# Side-chain swaps in a nanobody modelled against a DUF1318 protein

The target was the DUF1318 domain-containing protein from Enterobacterales: MSTLFKAGKFRTGVAALTLMVSSSAFALTLDEAKQQGLAGETFSGYIAPVESAASRDDVKKLVKEINVARSQKYSELAQGNRMKADEVAKIAGQKLVTRAAKGEYVLGINGQWLKK

The starting nanobody, numbered sequentially rather than by an antibody scheme, was: EVQLVESGGGVVQPGRSLRLSCAASGFTEEVLASHWVRQAPGKGLEWIGNIELLGTTNYNPSLKSLVTISRDDSTNTLYLQMNSLRAEDTAIYYCARIGLYIDDNEEEMHLDISWGKGTLVTVSS

Predicted structure:
Amino acid sequence: MSTLFKAGKFRTGVAALTLMVSSSAFALTLDEAKQQGLAGETFSGYIAPVESAASRDDVKKLVKEINVARSQKYSELAQGNRMKADEVAKIAGQKLVTRAAKGEYVLGINGQWLKK
Amino acid sequence: EVQLVESGGGVVQPGRSLRLSCAASGFTEEVLASHWVRQAPGKGLEWIGNIELLGTTNYNPSLKSLVTISRDDSTNTLYLQMNSLRAEDTAIYYCARIGLYIDDNEEEMHLDISWGKGTLVTVSS
Repeated sequence: MSTLFKAGKFRTGVAALTLMVSSSAFALTLDEAKQQGLAGETFSGYIAPVESAASRDDVKKLVKEINVARSQKYSELAQGNRMKADEVAKIAGQKLVTRAAKGEYVLGINGQWLKK
Repeated sequence: EVQLVESGGGVVQPGRSLRLSCAASGFTEEVLASHWVRQAPGKGLEWIGNIELLGTTNYNPSLKSLVTISRDDSTNTLYLQMNSLRAEDTAIYYCARIGLYIDDNEEEMHLDISWGKGTLVTVSS
């Protein structure tokens, strides 16, 4: 016997609070990508996707956005300091590779990924 | 803490050569452009030259024939070779090194310039 014919008010006395799945927070961050082994620092001063993640659209977008911002910053720092932007970038790359946290990937000078 | 210590100054006769050293500590993680600058008595700072990250050297055109800048990365030491010294080369000689600061959250970057205290060179008969 279907109970759908009962003339009930839709005023359920207790609304179950369904945990909403957020639909808004999907931008991959650099910290997340490094922690998950999706991208890493290189000696050039730019990040690169780790091989296994290189085809992911979110990784490609992140890498592009980060590297555009870094290129602009390196050019700013080079201006007025008798340096070229690629030299600033290489200085930054050496520092960022060296301080990468345990478990993060970095791209070695030989072109091979190394987990810290 | 970054420290730069120049050495090798002193009294030297005209026509002689002198090599100055600049020993750096606290810079071991940072690769920099490095400069030599001098200040003669009663004058402003005069740039002598630099050595860039990849080893390219650049010189003040008025001094180019008299000076050579080099470095030894294994000892983290910058050198200035000066030849055919003249009385007008009497000055305090400073090294300066450029470091890159990147904050722990990755996104603030700026250049830090560190100066040594200088070493006096007196060219006198």

All structures and binding outcomes described here were computed predictions, and none was measured experimentally.

## Contacts along the target's helices

Trial 1 combined E30D in CDR1 with E52I in CDR2. Binder E30 had formed a salt bridge with target K95, while E52 lay against the like-charged target E87. The variant was a better predicted binder and became the running best. In a shifted pose, D30 kept the salt bridge and I52 rested against target M83 and E87. Relief of charge repulsion probably helped, although neither swap was tested alone.

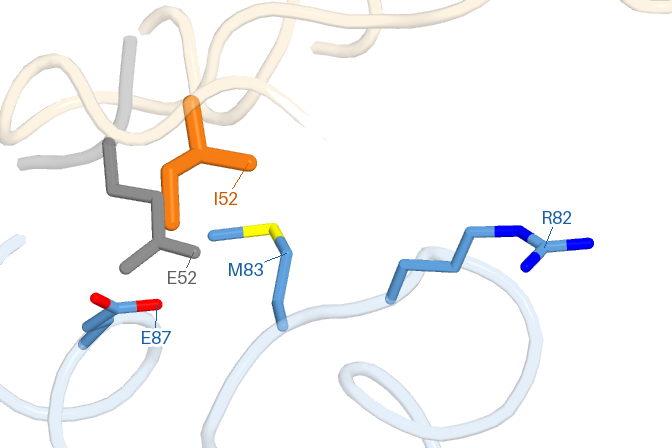
E52I beside target R82, M83 and E87, with the old side chain in gray, the new one in orange and target residues in blue. Here and below, any dashes link polar atoms that lie close in one sampled model; the text follows the consensus of the predictions, so the two can differ.

Trial 2 made M109F in CDR3, where methionine had touched target K73 and Y74 and formed a backbone hydrogen bond to K73. Predicted binding was about the same, and the swap was not kept. F109 touched the same residues, but its backbone bonded instead to that of target F10. The site apparently accepted either large hydrophobic side chain.

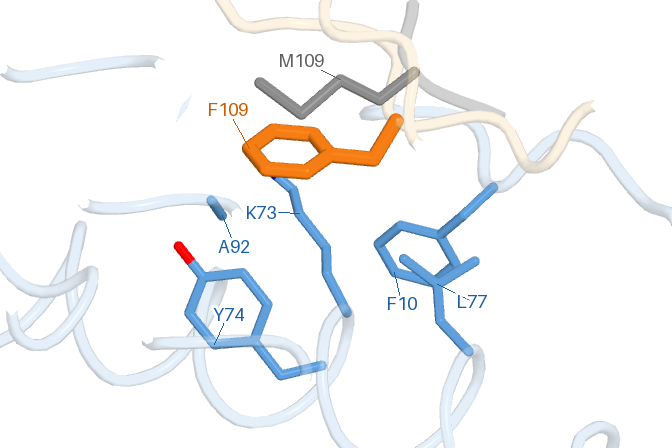
M109F near target F10, K73, Y74, L77 and A92, with the old binder laid onto the new pose.

Trial 3 introduced L53I in CDR2 and D104Y, H110W and D112Y in CDR3. L53 had leaned on target I91, D104 and H110 had grazed target R99 and L77 respectively, and D112 had no stable partner. The result was a poorer predicted binder. I53 and Y104 kept similar contacts, while W110 and Y112 made no lasting ones, which left the decline largely unexplained.

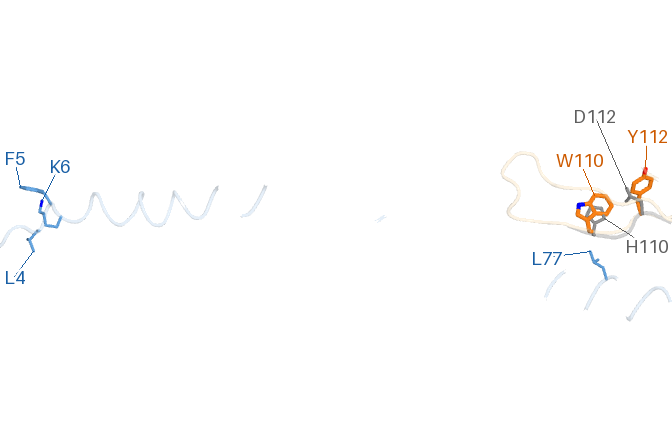
H110W and D112Y with target L4, F5, K6 and L77.

In trial 4, E108D shortened a CDR3 side chain that had no persistent target contact. The prediction was essentially unchanged, and the running best stood. D108 also lacked a partner, consistent with a position that contributed little directly.

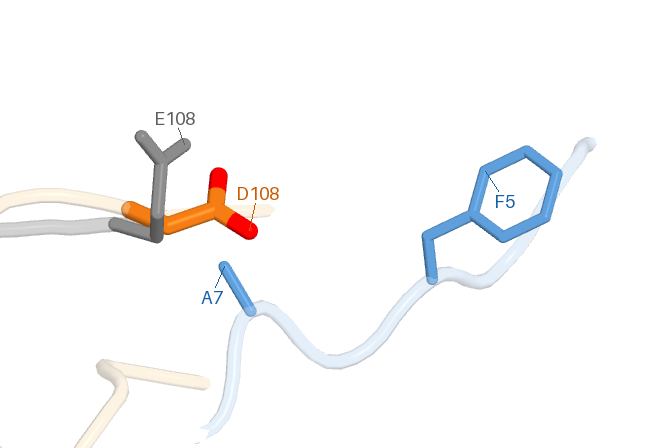
E108D with target F5 and A7.

Trial 5 joined D30Y, D104Q, E108M and M109E. D30 had paired with target K95, D104 had brushed target R99, E108 had been free, and M109 had lain on target K73 and Y74. This was a far poorer predicted binder, for which no reliable pose emerged. Removing a salt bridge and charging a hydrophobic contact were plausible causes that could not be separated.

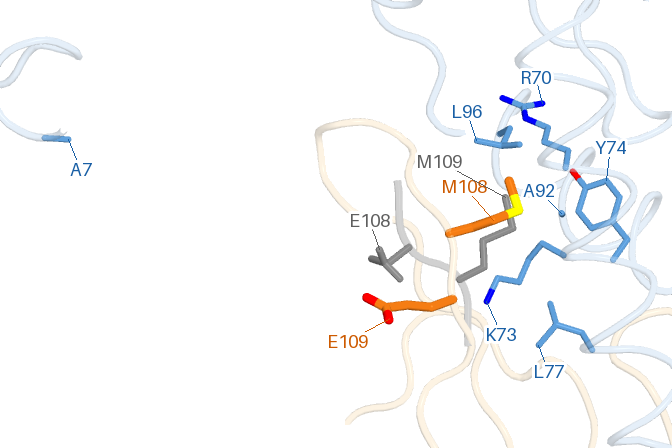
E108M and M109E with target A7, R70, K73, Y74, L77, A92 and L96.

Trial 6 changed neighbouring CDR3 residues through L100F and Y101L. Only L100 had held a steady contact, with target A92. The pair gave a poorer predicted binder that could not be placed on the target with confidence. Phenylalanine may have been too bulky beside A92, or the tyrosine may have supported the loop.

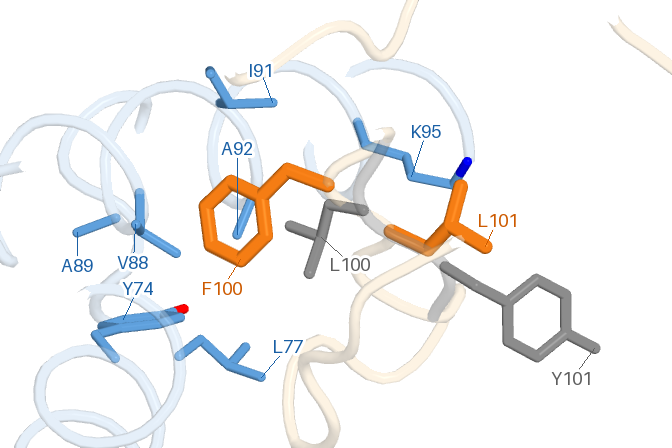
L100F and Y101L, laid onto the earlier design's pose, with target Y74, L77, V88, A89, I91, A92 and K95.

Trial 7 paired I52D with I98Y in CDR3. I52 had covered target M83 and E87, whereas I98 had only just reached target N81. A poorer predicted binder resulted. The pose moved and Y98 settled against N81, but D52 lost M83 and put a negative charge back beside E87. This fitted the repulsion inferred in trial 1, although I98Y may have contributed.

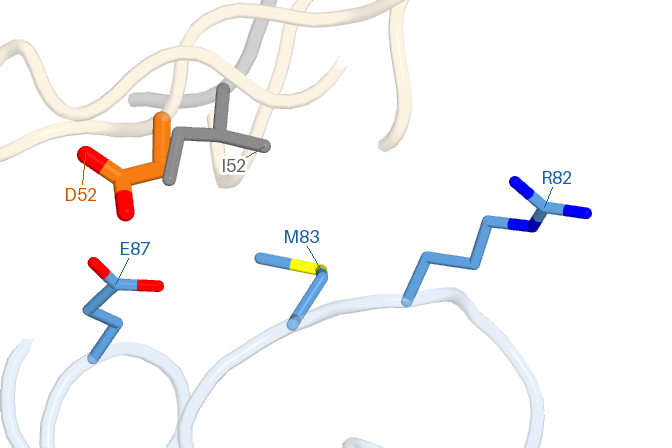
I52D with target R82, M83 and E87.

Trial 8 tested D30T alone, replacing the aspartate that had lain against target K95 in a salt bridge. It was a poorer predicted binder than the running best. T30 touched target I91 instead, suggesting that a small neutral contact could not replace the charge pair.

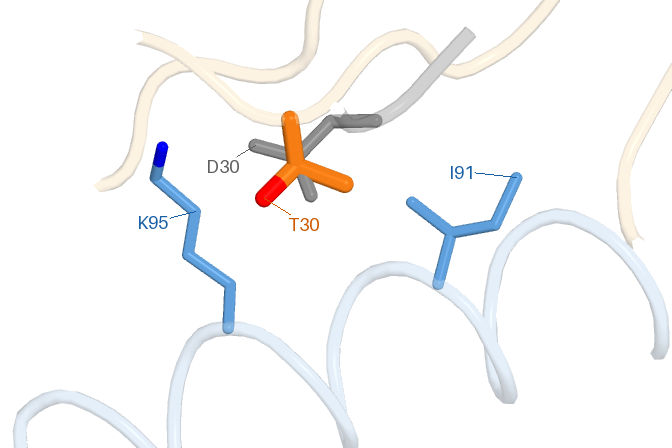
D30T with target I91 and K95.

## The CDR3 loop and its surroundings

Trial 9 made E106G. The glutamate had touched target L96 and formed a salt bridge with target K34, but also sat near the acidic target E41. The swap yielded a better predicted binder and was carried forward. G106 only skimmed target R70 and L96, while binder N105 gained hydrogen bonds to target D31 and K34 and a backbone bond to R70. Glycine probably relieved repulsion or let the loop settle differently, outweighing the lost salt bridge.

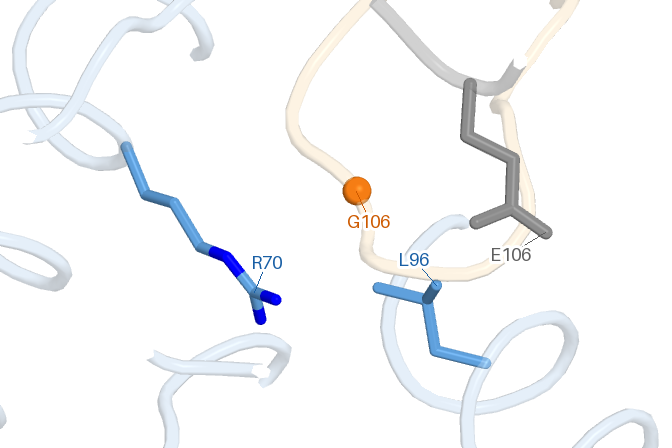
E106G near target R70 and L96, with the old binder laid onto the new pose.

In trial 10, I113M replaced a CDR3 residue that had rested on target A7. The variant was a comparable predicted binder and was set aside. The pose shifted, M113 found no regular partner, and binder N50 lost its hydrogen bond to the backbone of target R82. Neither lost contact seemed essential.

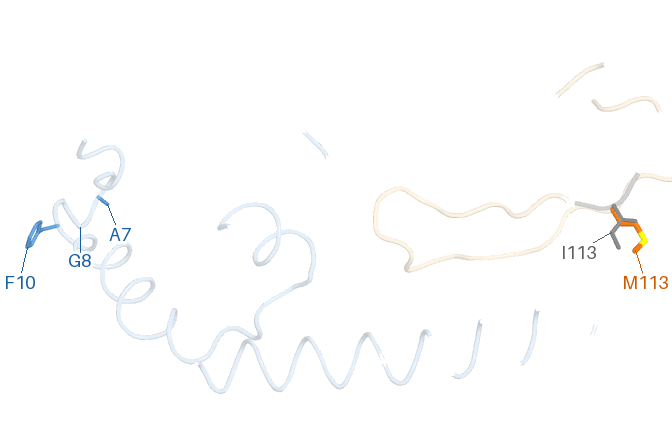
I113M with target A7, G8 and F10.

Trial 11 repeated E108D on the new running best, where E108 still lacked a steady contact. Predicted binding again stayed level, and the swap was not retained. D108 remained free, although in the altered pose binder N50 hydrogen-bonded to the backbone of target N81, and binder T56 to target E87. Extra hydrogen bonds evidently did not guarantee a gain.

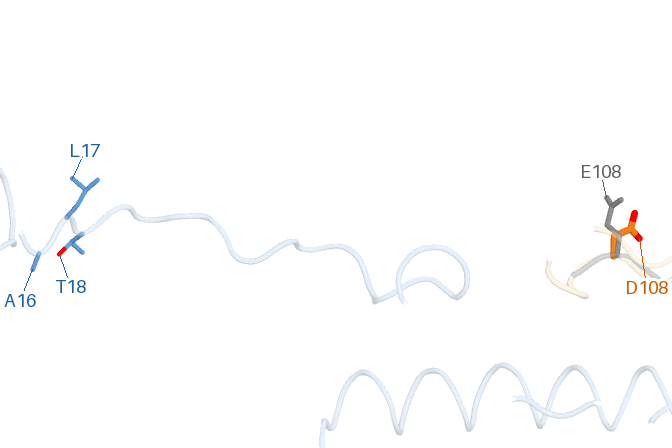
E108D with target A16, L17 and T18.

Trial 12 combined E107L and I113E, at positions that had grazed target L30 and rested on target A7 respectively. The design was neither a better nor a poorer predicted binder, so the running best remained. L107 met target I66 and E113 disengaged, while binder H35, N50 and I98 gained contacts with target N81. The gains and losses may have cancelled, or each may have mattered little.

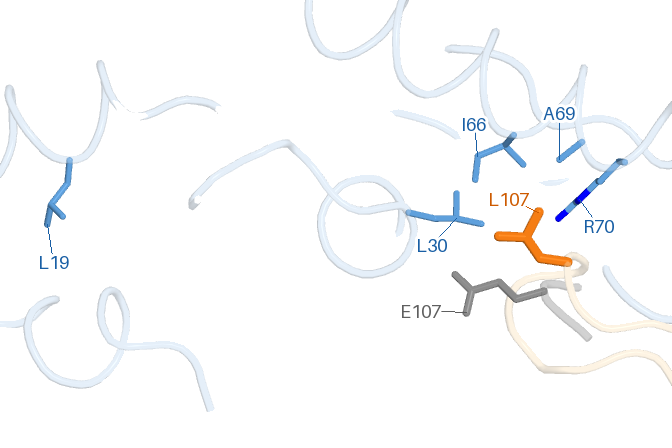
E107L with target L19, L30, I66, A69 and R70.

Trial 13 brought together E29F in CDR1 and I98V, E108S and D112S. E29 had made a backbone hydrogen bond to target K95, I98 had lightly touched target N81, and the others had no stable contacts. The combination was a poorer predicted binder. In a shifted pose, F29 lost the bond, V98 lay against N81, and both serines stayed free. The lost bond or the reduced negative charge, facing a lysine- and arginine-rich surface, may have been responsible.

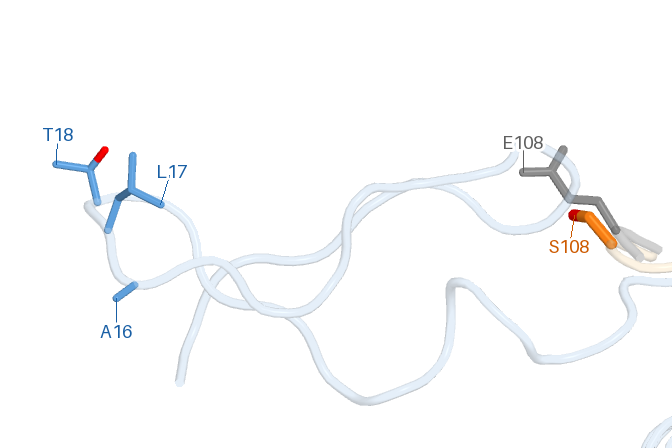
E108S with target A16, L17 and T18.

## CDR2 beside target E87 and CDR3 beside target R99

Trial 14 made N58R in CDR2 together with D104S, N105S and M109F. N58 had brushed target R82, and D104 target K34 and L96. N105 had touched target L30 and hydrogen-bonded to target D31, K34 and R70, while M109 had lain across target K73, Y74 and L77. This variant was a far better predicted binder and became the running best.

The pose shifted, and R58 formed a salt bridge with target E87 despite the nearby positive charge of target K84. S104 grazed target D31 and R99, S105 made a backbone hydrogen bond to K34, and F109 sat against R70, K73 and Y74. Binder L54 also reached E87, and binder N50 and I98 engaged target N81. The new charge pair was a plausible contributor, since M109F alone had been neutral in an earlier design, but no single swap could be credited.

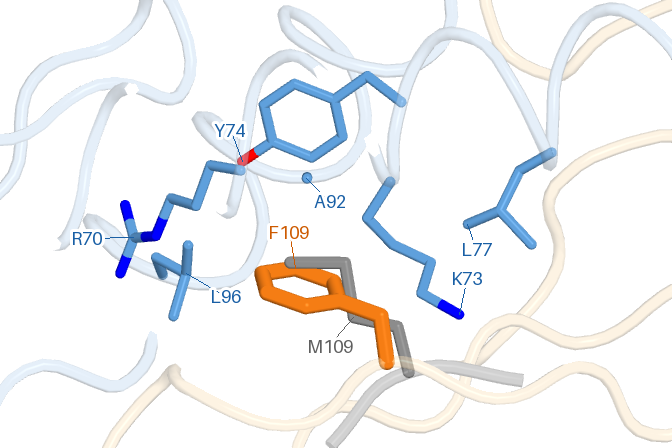
M109F with target R70, K73, Y74, L77, A92 and L96.

Trial 15 comprised E29Q, H35Y, L54W and S105Q. In CDR1, E29 had skimmed target K95 and H35 had touched target N81. L54 had spanned target E87, K90 and I91, and S105 had bonded to target K34. The outcome was a poorer predicted binder. Q29 and Y35 gained hydrogen bonds and W54 kept the leucine's partners, but Q105 traded the K34 bond for contact with target D31, and binder E107 left target I66. Disturbance of this CDR3 stretch may have outweighed the gains.

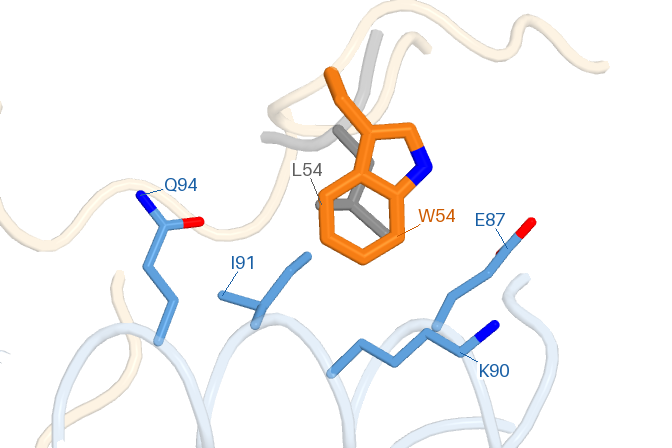
L54W with target E87, K90, I91 and Q94.

Trial 16 made the conservative swaps I98L and I102V. I98 had touched target N81, and I102 had nestled among target A92, K95, L96 and R99. Together they produced a poorer predicted binder. L98 still met N81, and V102 kept K95 and its backbone bond to R99 but no longer reached A92 or L96. Binder L54 also lost target E87. Valine probably filled the hydrophobic site less fully, though its effect was not isolated.

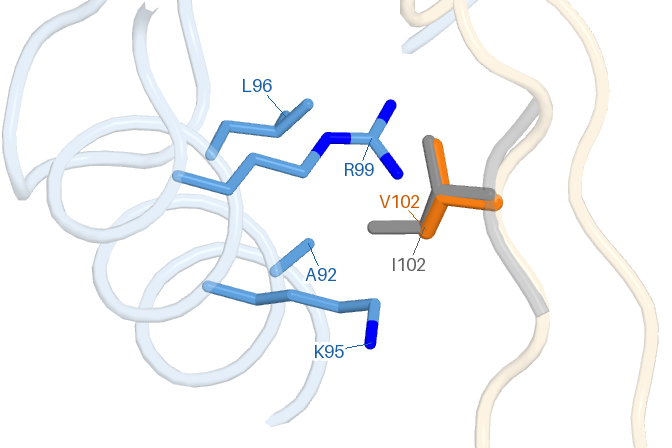
I102V with target A92, K95, L96 and R99.

In trial 17, I52N replaced the isoleucine lying on target M83 and E87. Predicted binding hardly changed, and isoleucine was retained. N52 touched target M83 and I91 and hydrogen-bonded to E87. Across the variants at this position, avoiding negative charge while reaching M83 seemed more important than hydrophobicity itself.

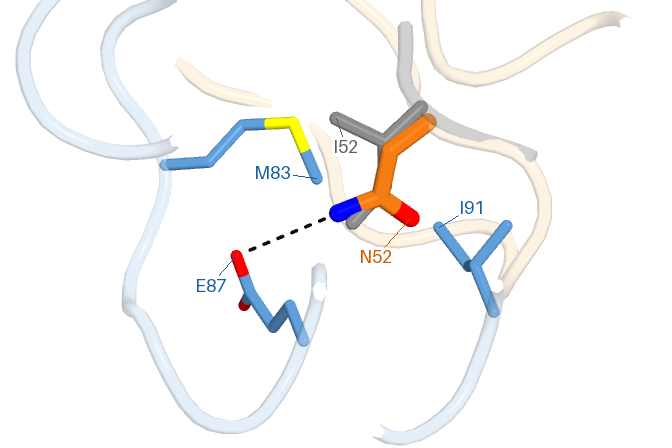
I52N with target M83, E87 and I91.

Trial 18 introduced H35S, T56K, D103W and S105W. H35 had rested on target N81, T56 in CDR2 had grazed target E87, and D103 and S105 had made backbone hydrogen bonds to target R99 and K34 respectively. The variant was a far poorer predicted binder. S35 and W103 lost their contacts, K56 formed no salt bridge, and binder L54 left E87. W105 kept the K34 bond and added one to target D31, and binder I52 reached target I91. The losses at N81 and R99 plausibly dominated.

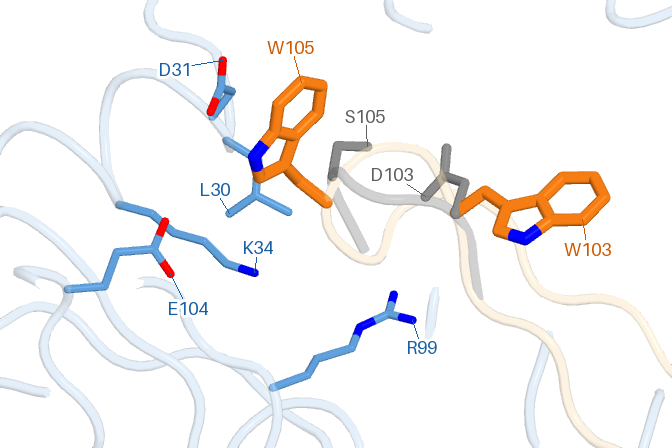
S105W and D103W with target L30, D31, K34, R99 and E104.

## The interface as a whole

The best design overall came from trial 14 and carried E30D, E52I, N58R, D104S, N105S, E106G and M109F. It was a far better predicted binder than the starting nanobody, with a confidently modelled interface.

Its sequence was: EVQLVESGGGVVQPGRSLRLSCAASGFTEDVLASHWVRQAPGKGLEWIGNIILLGTTRYNPSLKSLVTISRDDSTNTLYLQMNSLRAEDTAIYYCARIGLYIDSSGEEFHLDISWGKGTLVTVSS

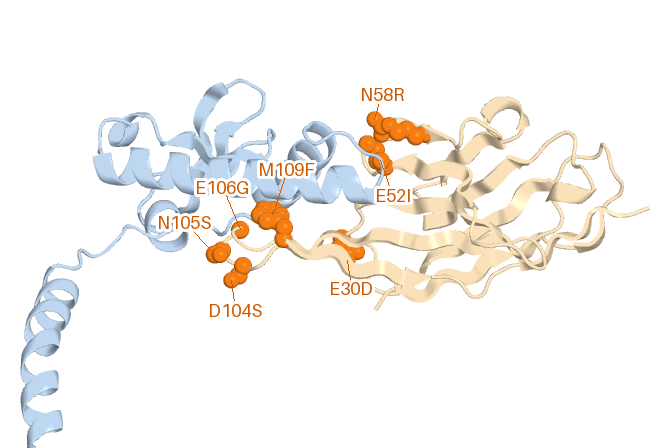
The whole final complex, with the target in pale blue, the binder in pale orange and side chains that differ from the start as orange spheres.

The predictions favored hydrophobic contact along the target's helices. Binder L32, L53 and L54 gathered around target I91, while binder L100 and I102 covered target A92 and K95, with I102 extending to target L96 and R99. Methionine or phenylalanine at binder position 109 suited target K73 and Y74, and binder L111 lay on target L77.

Around this core, the predictions favored an acid at binder position 30, where it had paired with target K95 in earlier poses, and a neutral residue at 52 with arginine at 58 near target E87. Binder H35, N50 and I98 held target N81, and framework W47 met target R82. In CDR3, glycine was preferred to glutamate at 106, and D103, S105 and G106 made backbone hydrogen bonds to target R99, K34 and R70.

The changes to avoid, inferred mostly from combined swaps, were an acid at binder position 52 or 109, loss of the acid at 30, and a shorter side chain at 102. New aromatic residues anywhere but position 109 appeared only in poorer predicted binders.